The target is a DUF402 domain-containing protein from Actinomycetes.

Target sequence: MTSDEPVTALPCDERVSILHNGRLRAASIRRGDVVAYDWGFHQDGAEHVQRTFVLLDEGLQVNQPVLFPPEQRGWWYRDLLTLAWDGADRRLLRTQDLWLDVIVGPPDHPYRLLDLDDYADAPADGRLSPDRAAEGLRRMQRFLDRRLNRRHDTTRSRPEFPPPLVEELRTAELPRDRRLLD

Starting nanobody, numbered sequentially along the chain: EVQLVESGGGLVRAGGSLRLSCAASLRIFRSLSSSVGWFRQDPGKEREFVAAITMLFGTTSYPDSVKGRFTISKDNARNAVYLQMNNLKPEDTAVYYCAVGGFLGFEPEDIRYWGQGTQVTVSS

Structure prediction before any mutation:
């Protein structure tokens, strides 16, 4: 599914910054309703880069975790988020994890909701307000219906997930100039 | 409220072994989207990553300084995470903190909950 060559930036691409759970991720491109960003971490004696895609209209992000075991390589991980633009110019997007996750494997493998029982306890634990918890469930239902619960006839494909724009941005060249973080 | 309780620290001679335990309140270890691990800290220094395990797939990670000597594991029946430390060296002396972070990345800024710490002292 990946191209060996970088995808050329489109005229509608915008430079934005992501503040995810309080951490700045300035190397980002917005294309339509998707923001793609890279972030790095050090683990097992090596530097890793994880590309992540925020679906702005759906209030979630997806990625293919680089440290998934070999059996799950290429599988997708979806986080639910709160989103808020900082300022009218829409140059900084603040995101925060809402603790409701999905693992999406190949088309012939069932997807897996994670931690739904823990999510049910989150309001009582003070981790989420009741209103925010309810909104998370509504967005989960919409995501499932739009992306995963669609009928797949005899094909071995899942045409609704990932969204086509996410596939385009998987191989896009993102800005790496650290001066944009300032 | 979430609390992390470390145990198993103490004094040991170089070359010896210790096993640290981290027990959590009920909900932490049911969260498959979490990672649990250990950091250590000498007085006046930054906290150093020691080990992590993902709850979903049990994937472990270690820095080179402890790889091969330390093993992190989980016990779902006891709601606990363990750090087995073998062939201990004086430079392993530190306060060891249990930590809970998110699904990807185990950096200090990703940590949601910190334990109180347990002292490990390795004598020559």
């Amino acid at each position: 599914m990946t191209s060996d060559e970088p995808v050329t930036a489109l005229p509608c691409d915008e430079r934005v910054s992501i503040l995810h759970n309080g951490r700045l991720r300035a190397a980002s491109i917005r294309r339509g309703d998707v923001v793609a960003y890279d972030w790095g971490f050090h683990q097992d004696g090596a530097e890793h880069v994880q590309r992540t895609f925020v679906l702005l209209d759906e209030g979630l992000q997806v990625n293919q975790p680089v440290l998934f075991p070999p059996e799950q390589r290429g599988w997708w991980y979806r986080d639910l988020l709160t989103l808020a633009w900082d300022g009218a110019d829409r140059r900084l997007l603040r995101t925060q994890d809402l603790w409701l996750d999905v693992i999406v494997g190949p088309p012939d493998h069932p997807y897996r909701l994670l931690d739904l029982d823990d999510y049910a306890d989150a309001p009582a634990d003070g981790r989420l307000s009741p209103d925010r918890a309810a909104e998370g469930l509504r967005r989960m239902q919409r995501f499932l219906d739009r992306r995963l619960n669609r009928r797949h006839d005899t094909t071995r494909s899942r045409p609704e997930f990932p969204p086509p724009l996410v596939e385009e941005l998987r191989t896009a060249e993102l800005p790496r100039d650290r001066r944009l973080l300032d | 409220e979430v609390q992390l309780v470390e145990s198993g620290g103490g004094l040991v001679r170089a070359g010896g072994s210790l096993r640290l335990s981290c027990a959590a309140s009920l909900r932490i270890f049911r969260s498959l989207s979490s990672s649990v691990g250990w950091f250590r800290q000498d007085p006046g220094k930054e906290r150093e990553f020691v080990a992590a395990i993902t709850m979903l797939f049990g994937t472990t990670s270690y820095p080179d300084s402890v790889k091969g000597r330390f093993t992190i594991s989980k016990d779902n029946a006891r709601n606990a995470v363990y750090l087995q430390m073998n062939n201990l060296k004086p430079e392993d002396t530190a306060v060891y903190y249990c930590a809970v972070g998110g699904f990807l990345g185990f950096e200090p800024e990703d940590i949601r909950y910190w334990g109180q710490g347990t002292q490990v002292t390795v004598s020559s």

Nothing here is measured: every structure and every effect on binding is a model's prediction.

## Mutant 1: CDR1

With S31V and L32V introduced, predicted affinity holds about steady. V31 trades serine's hydrogen bond to target D115 for packing against D115 and D118. The shorter V32 loses target L114 but keeps its backbone hydrogen bond to D115, which needs no particular side chain. The starting design remains the baseline.

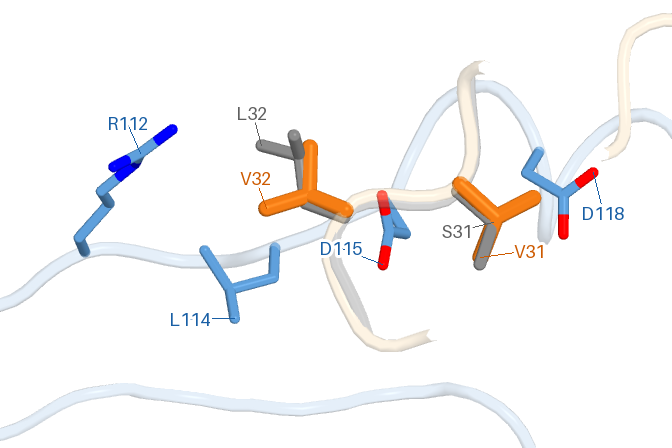
S31V and L32V near target L114, D115 and D118, with old side chains gray, new ones orange and target residues blue. The close-ups each come from a single predicted structure, whose polar contacts are dashed; some don't hold up in repeat predictions, and the text doesn't count them.

## Mutant 2: CDR1

R30L and S31T make little difference to predicted binding, and neither is kept. Uncharged L30 gives up the salt bridge to target D117 and only grazes D115, while T31 packs much as valine did. That salt bridge seems dispensable, at least alongside T31.

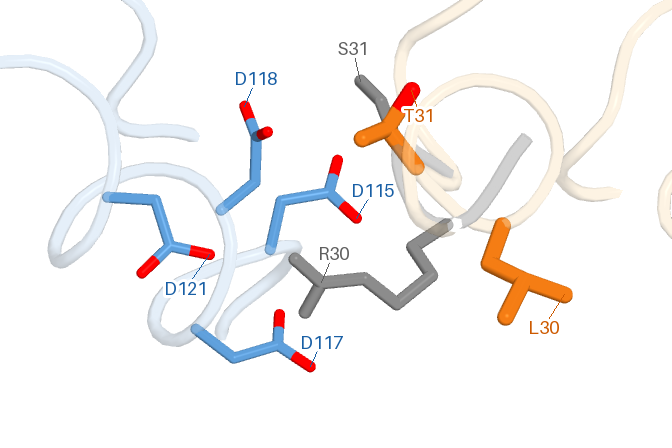
R30L and S31T beside target D115, D117 and D118.

## Mutant 3: All three CDRs

S33I, L56G and R112Y are expected to weaken binding greatly and are dropped. The model cannot place this mutant reliably. In the baseline, S33 hydrogen-bonds to target D101 and D115, L56 rests on target I103 and L114, and binder R112 lies against target W99. Isoleucine has no hydroxyl and glycine no side chain, so either loss could matter.

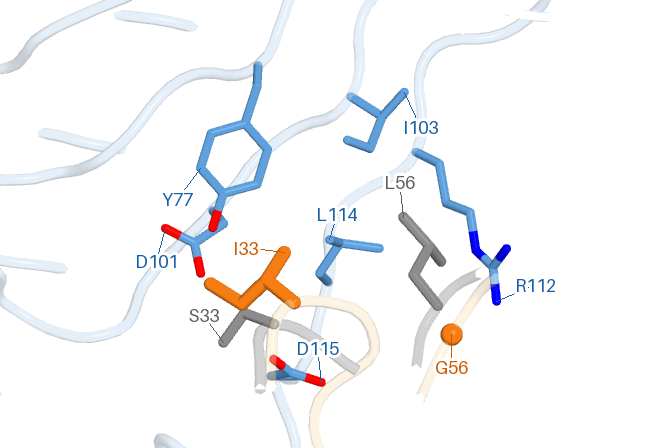
S33I and L56G laid onto the baseline pose, near target D101, I103, L114 and D115.

## Mutant 4: CDR1 and CDR3

Swapping in L32S, F106E and D110L leaves a weaker predicted binder, so the baseline stands. S32 retains leucine's partners, and E106 newly touches target Q43. L110, however, loses the salt bridge to target R23 and merely brushes R25. That lost charge pair is a plausible cause, though binder F103 also slips off target Y77.

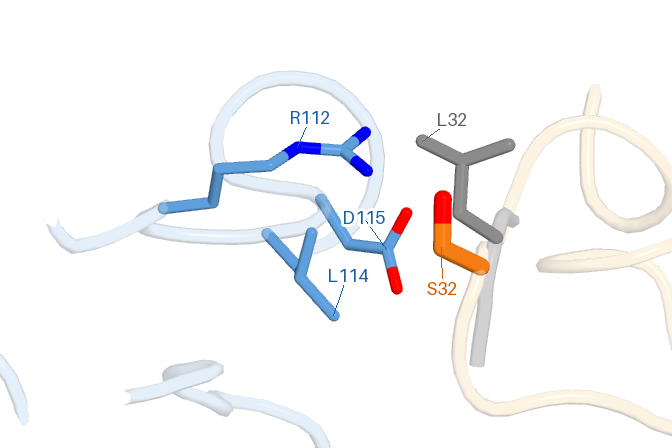
L32S next to target L114 and D115.

## Mutant 5: CDR3

With L104Y and R112F introduced, modelled affinity barely moves, and both are set aside. L104 lies against target W39, Q50 and P65. Tyrosine keeps W39, exchanges the others for N63 and Y77, and hydrogen-bonds to N63. F112 loses target W99, so gains and losses may cancel.

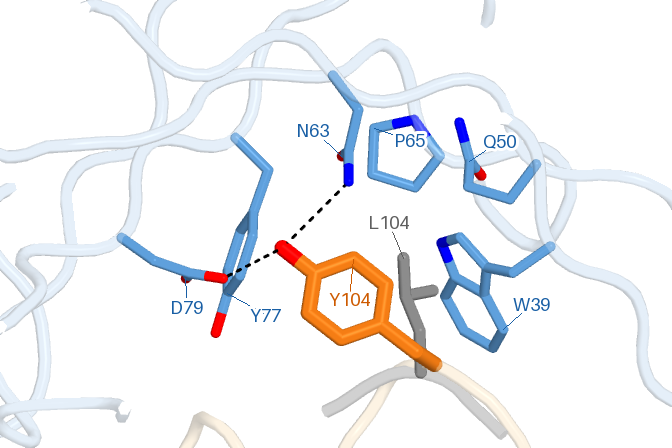
L104Y among target W39, Q50, N63, P65 and Y77.

## Mutant 6: CDR1 and CDR3

R27K and L104N leave predicted binding essentially unchanged, and the baseline stays. K27 moves the salt bridge from target D125 to D121 and avoids the like charge of target R127. Polar N104 only skims the patch around target W39. With tyrosine and asparagine both tolerated, position 104 looks permissive.

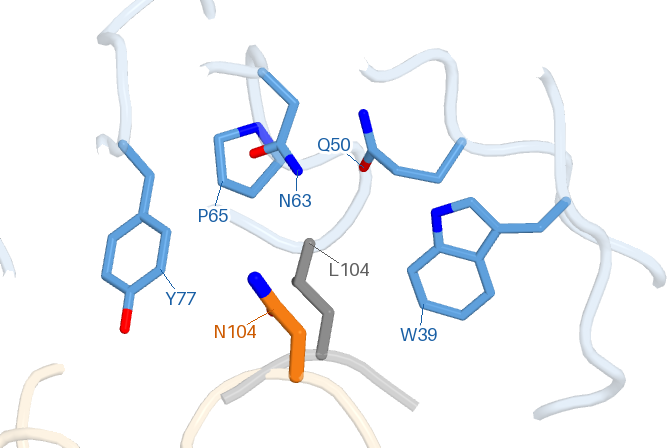
L104N facing target W39, N63, P65 and Y77.

## Mutant 7: CDR1 and CDR3

S31Q and F103M are expected to improve binding, and both enter the baseline. Serine hydrogen-bonded to target D115. The longer Q31 packs against D115 and D118 and hydrogen-bonds to D118, which valine and threonine did not do. Flexible M103 keeps target F68 and Y77 but releases P65, while binder L104 gains Y77. Either swap could be responsible.

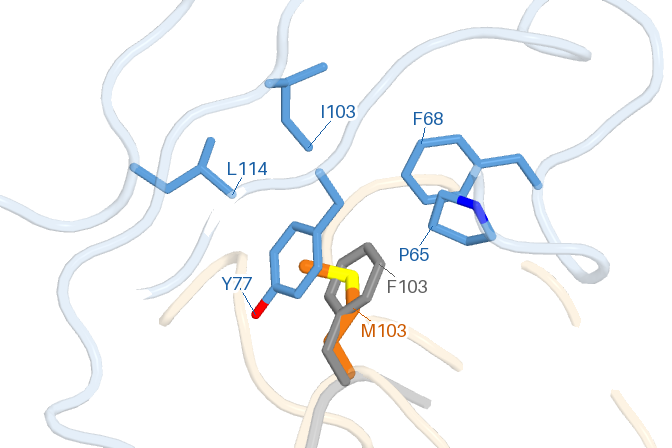
F103M beside target P65, F68 and Y77.

## Mutant 8: All three CDRs

Swapping in L32Y, F57L and Y113D yields a far weaker predicted binder with no dependable pose, and none is kept. Tyrosine may be too bulky for L32's place against target L114. Leucine may not replace the F57 ring on target F68, P69 and Q72. Binder Y113 only grazed target R127, but its replacement cannot be ruled out as a cause.

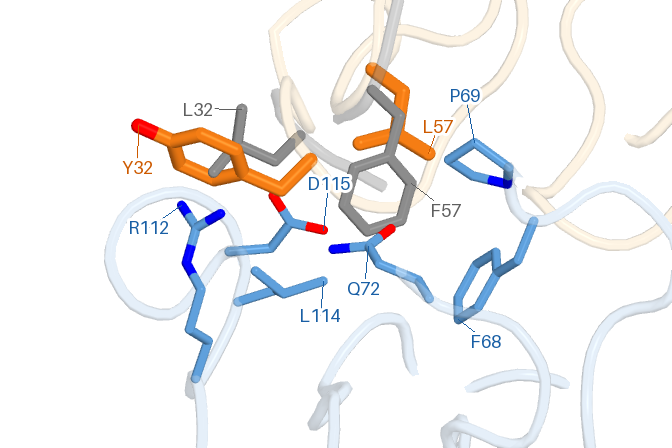
L32Y and F57L near target L114, F68, P69 and Q72.

## Mutant 9: CDR3

With G105S, E107I and E109A introduced, predicted affinity rises, and all three join the baseline. S105 packs against target W39 and F41, where glycine made no steady contact. I107 settles on F41, which glutamate hardly reached, and a hydrocarbon side chain plausibly suits that ring better. A109 still touches target R23, though without glutamate's salt bridge.

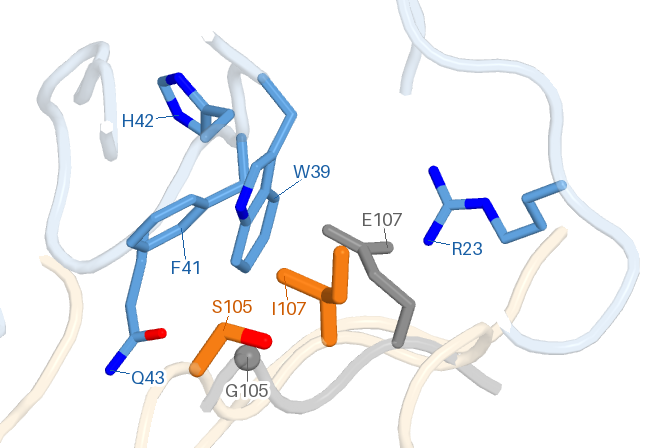
G105S and E107I by target W39, F41 and H42.

## Mutant 10: CDR2

T59L and S61P make predicted binding much weaker and are discarded. Position 59 moves from grazing target P69 to packing on L67, and position 61 from target D44 to Q43. The whole pose shifts: binder L56 loses target L114, and binder L104 loses target N63 and P65. Proline's rigid backbone may contribute to this displacement.

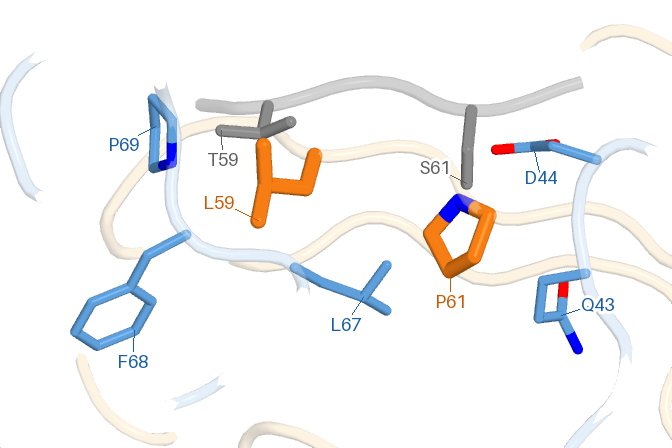
T59L and S61P near target Q43, D44, L67 and P69.

## Mutant 11: CDR1 and CDR3

Q31S, M103F and A109E, all returns to starting residues, are expected to weaken binding, so the baseline holds. S31 hydrogen-bonds to target D115 again but loses D118. F103 adds target I103 to F68 and Y77, and E109 touches target R23 without recovering its salt bridge. The result supports Q31, M103 and A109 as a group.

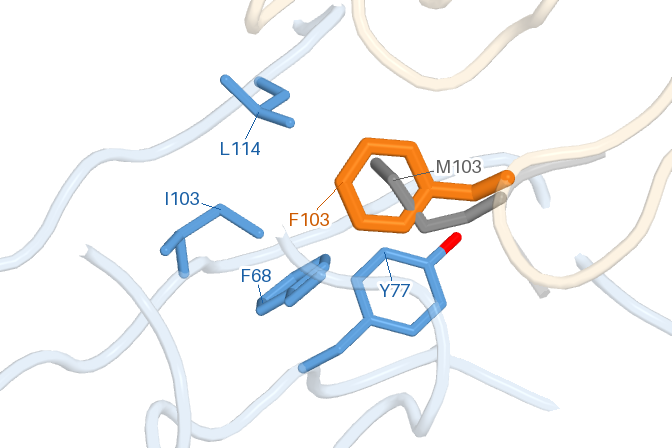
M103F against target F68, Y77 and I103.

## Mutant 12: All three CDRs

Swapping in S33L, S61K and M103F leaves a much weaker predicted binder that the model cannot dock with confidence. The baseline is unchanged. F103 has docked in earlier designs, making S33L, or S61K beside target D44, more suspect. As in mutant 3, a bulky nonpolar residue replaces the hydroxyl that serves target D101 and D115.

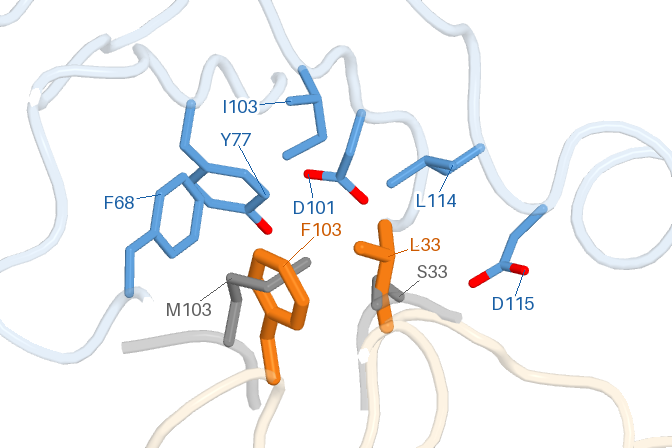
S33L and M103F near target D101, D115, F68 and Y77.

## Mutant 13: CDR2 and CDR3

With T59K, S61P and I107G introduced, predicted affinity falls, and none is carried forward. K59 packs against target P69, but P61 loses target D44. G107 gives up target F41 and only brushes Q43. Both the lost packing and the proline are plausible causes.

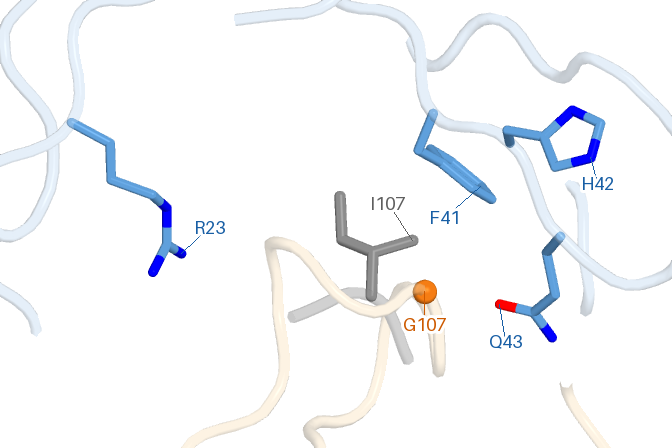
I107G near target F41, H42 and Q43.

## Mutant 14: CDR2

M55G makes predicted binding stronger and enters the baseline. Neither methionine nor glycine touches the target steadily, so contacts do not explain the gain. Glycine might let the loop seat neighboring L56 and F57 more comfortably.

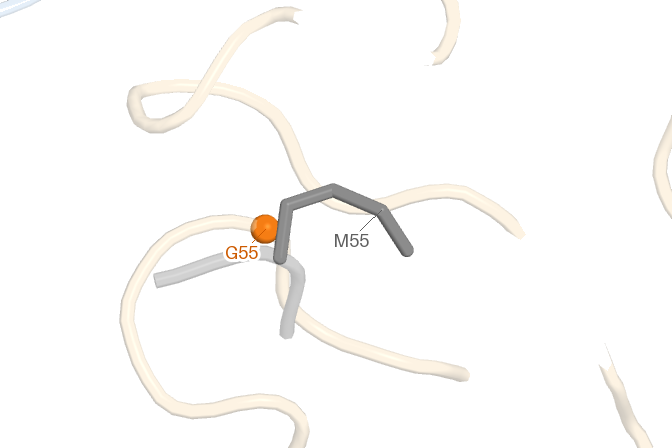
M55G, with no target residue close enough to be drawn.

## Mutant 15: CDR1 and CDR2

Q31F and S61R are expected to weaken binding and are not kept. F31 packs against target D115 and D118 but loses glutamine's hydrogen bond to D118, leaving a nonpolar ring beside acidic groups. R61 forms a salt bridge with target D44, which serine only grazed, yet that does not rescue the pair.

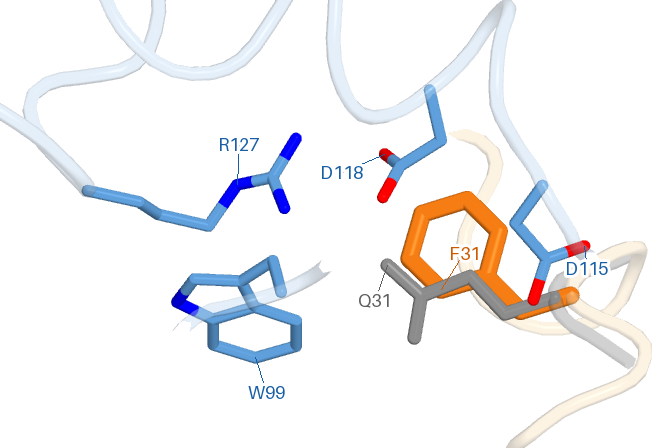
Q31F beside target D115 and D118.

## The resulting design

Mutant 14 is the best overall, carrying S31Q, M55G, F103M, G105S, E107I and E109A. It is predicted to bind far better than the starting design, with a confidently modelled interface.

Final sequence: EVQLVESGGGLVRAGGSLRLSCAASLRIFRQLSSSVGWFRQDPGKEREFVAAITGLFGTTSYPDSVKGRFTISKDNARNAVYLQMNNLKPEDTAVYYCAVGGMLSFIPADIRYWGQGTQVTVSS

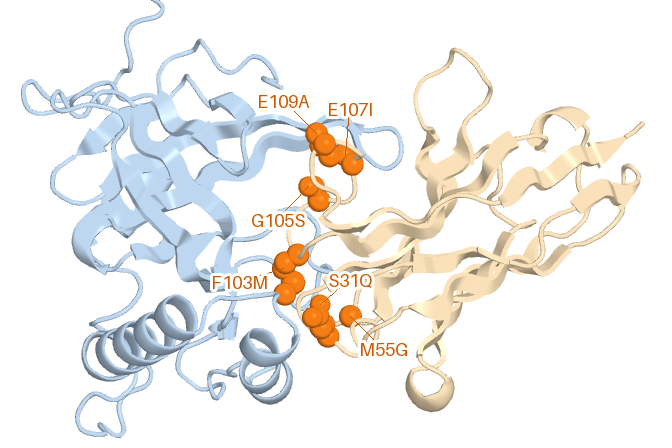
The final complex, with the target pale blue, the binder pale orange and side chains that differ from the start as orange spheres.

## What the target wants

Along the target's acidic stretch, the predictions favor hydrogen-bond donors in CDR1: a small serine at 33 for target D101 and D115, and glutamine at 31 for D118. Binder position 32 bonds to D115 through its backbone and accepts valine as well as leucine.

On the target's nonpolar surface, they favor keeping binder L56 on target I103 and L114, and binder F57 on target F68 and P69. In CDR3, flexible M103 covers target F68 and Y77, while small S105 and hydrophobic I107 meet target F41. Glycine at binder position 55 is the only gain traced to a single swap.

Binder D110 seems worth keeping opposite target R23, whereas positions 27, 30 and 104 look tolerant and 109 needs no charge. The predictions argue against bulky nonpolar residues at 31 and 33, tyrosine at 32, trimming 56, 57 or 107, and proline or basic residues at 61, although each was tried only alongside other swaps.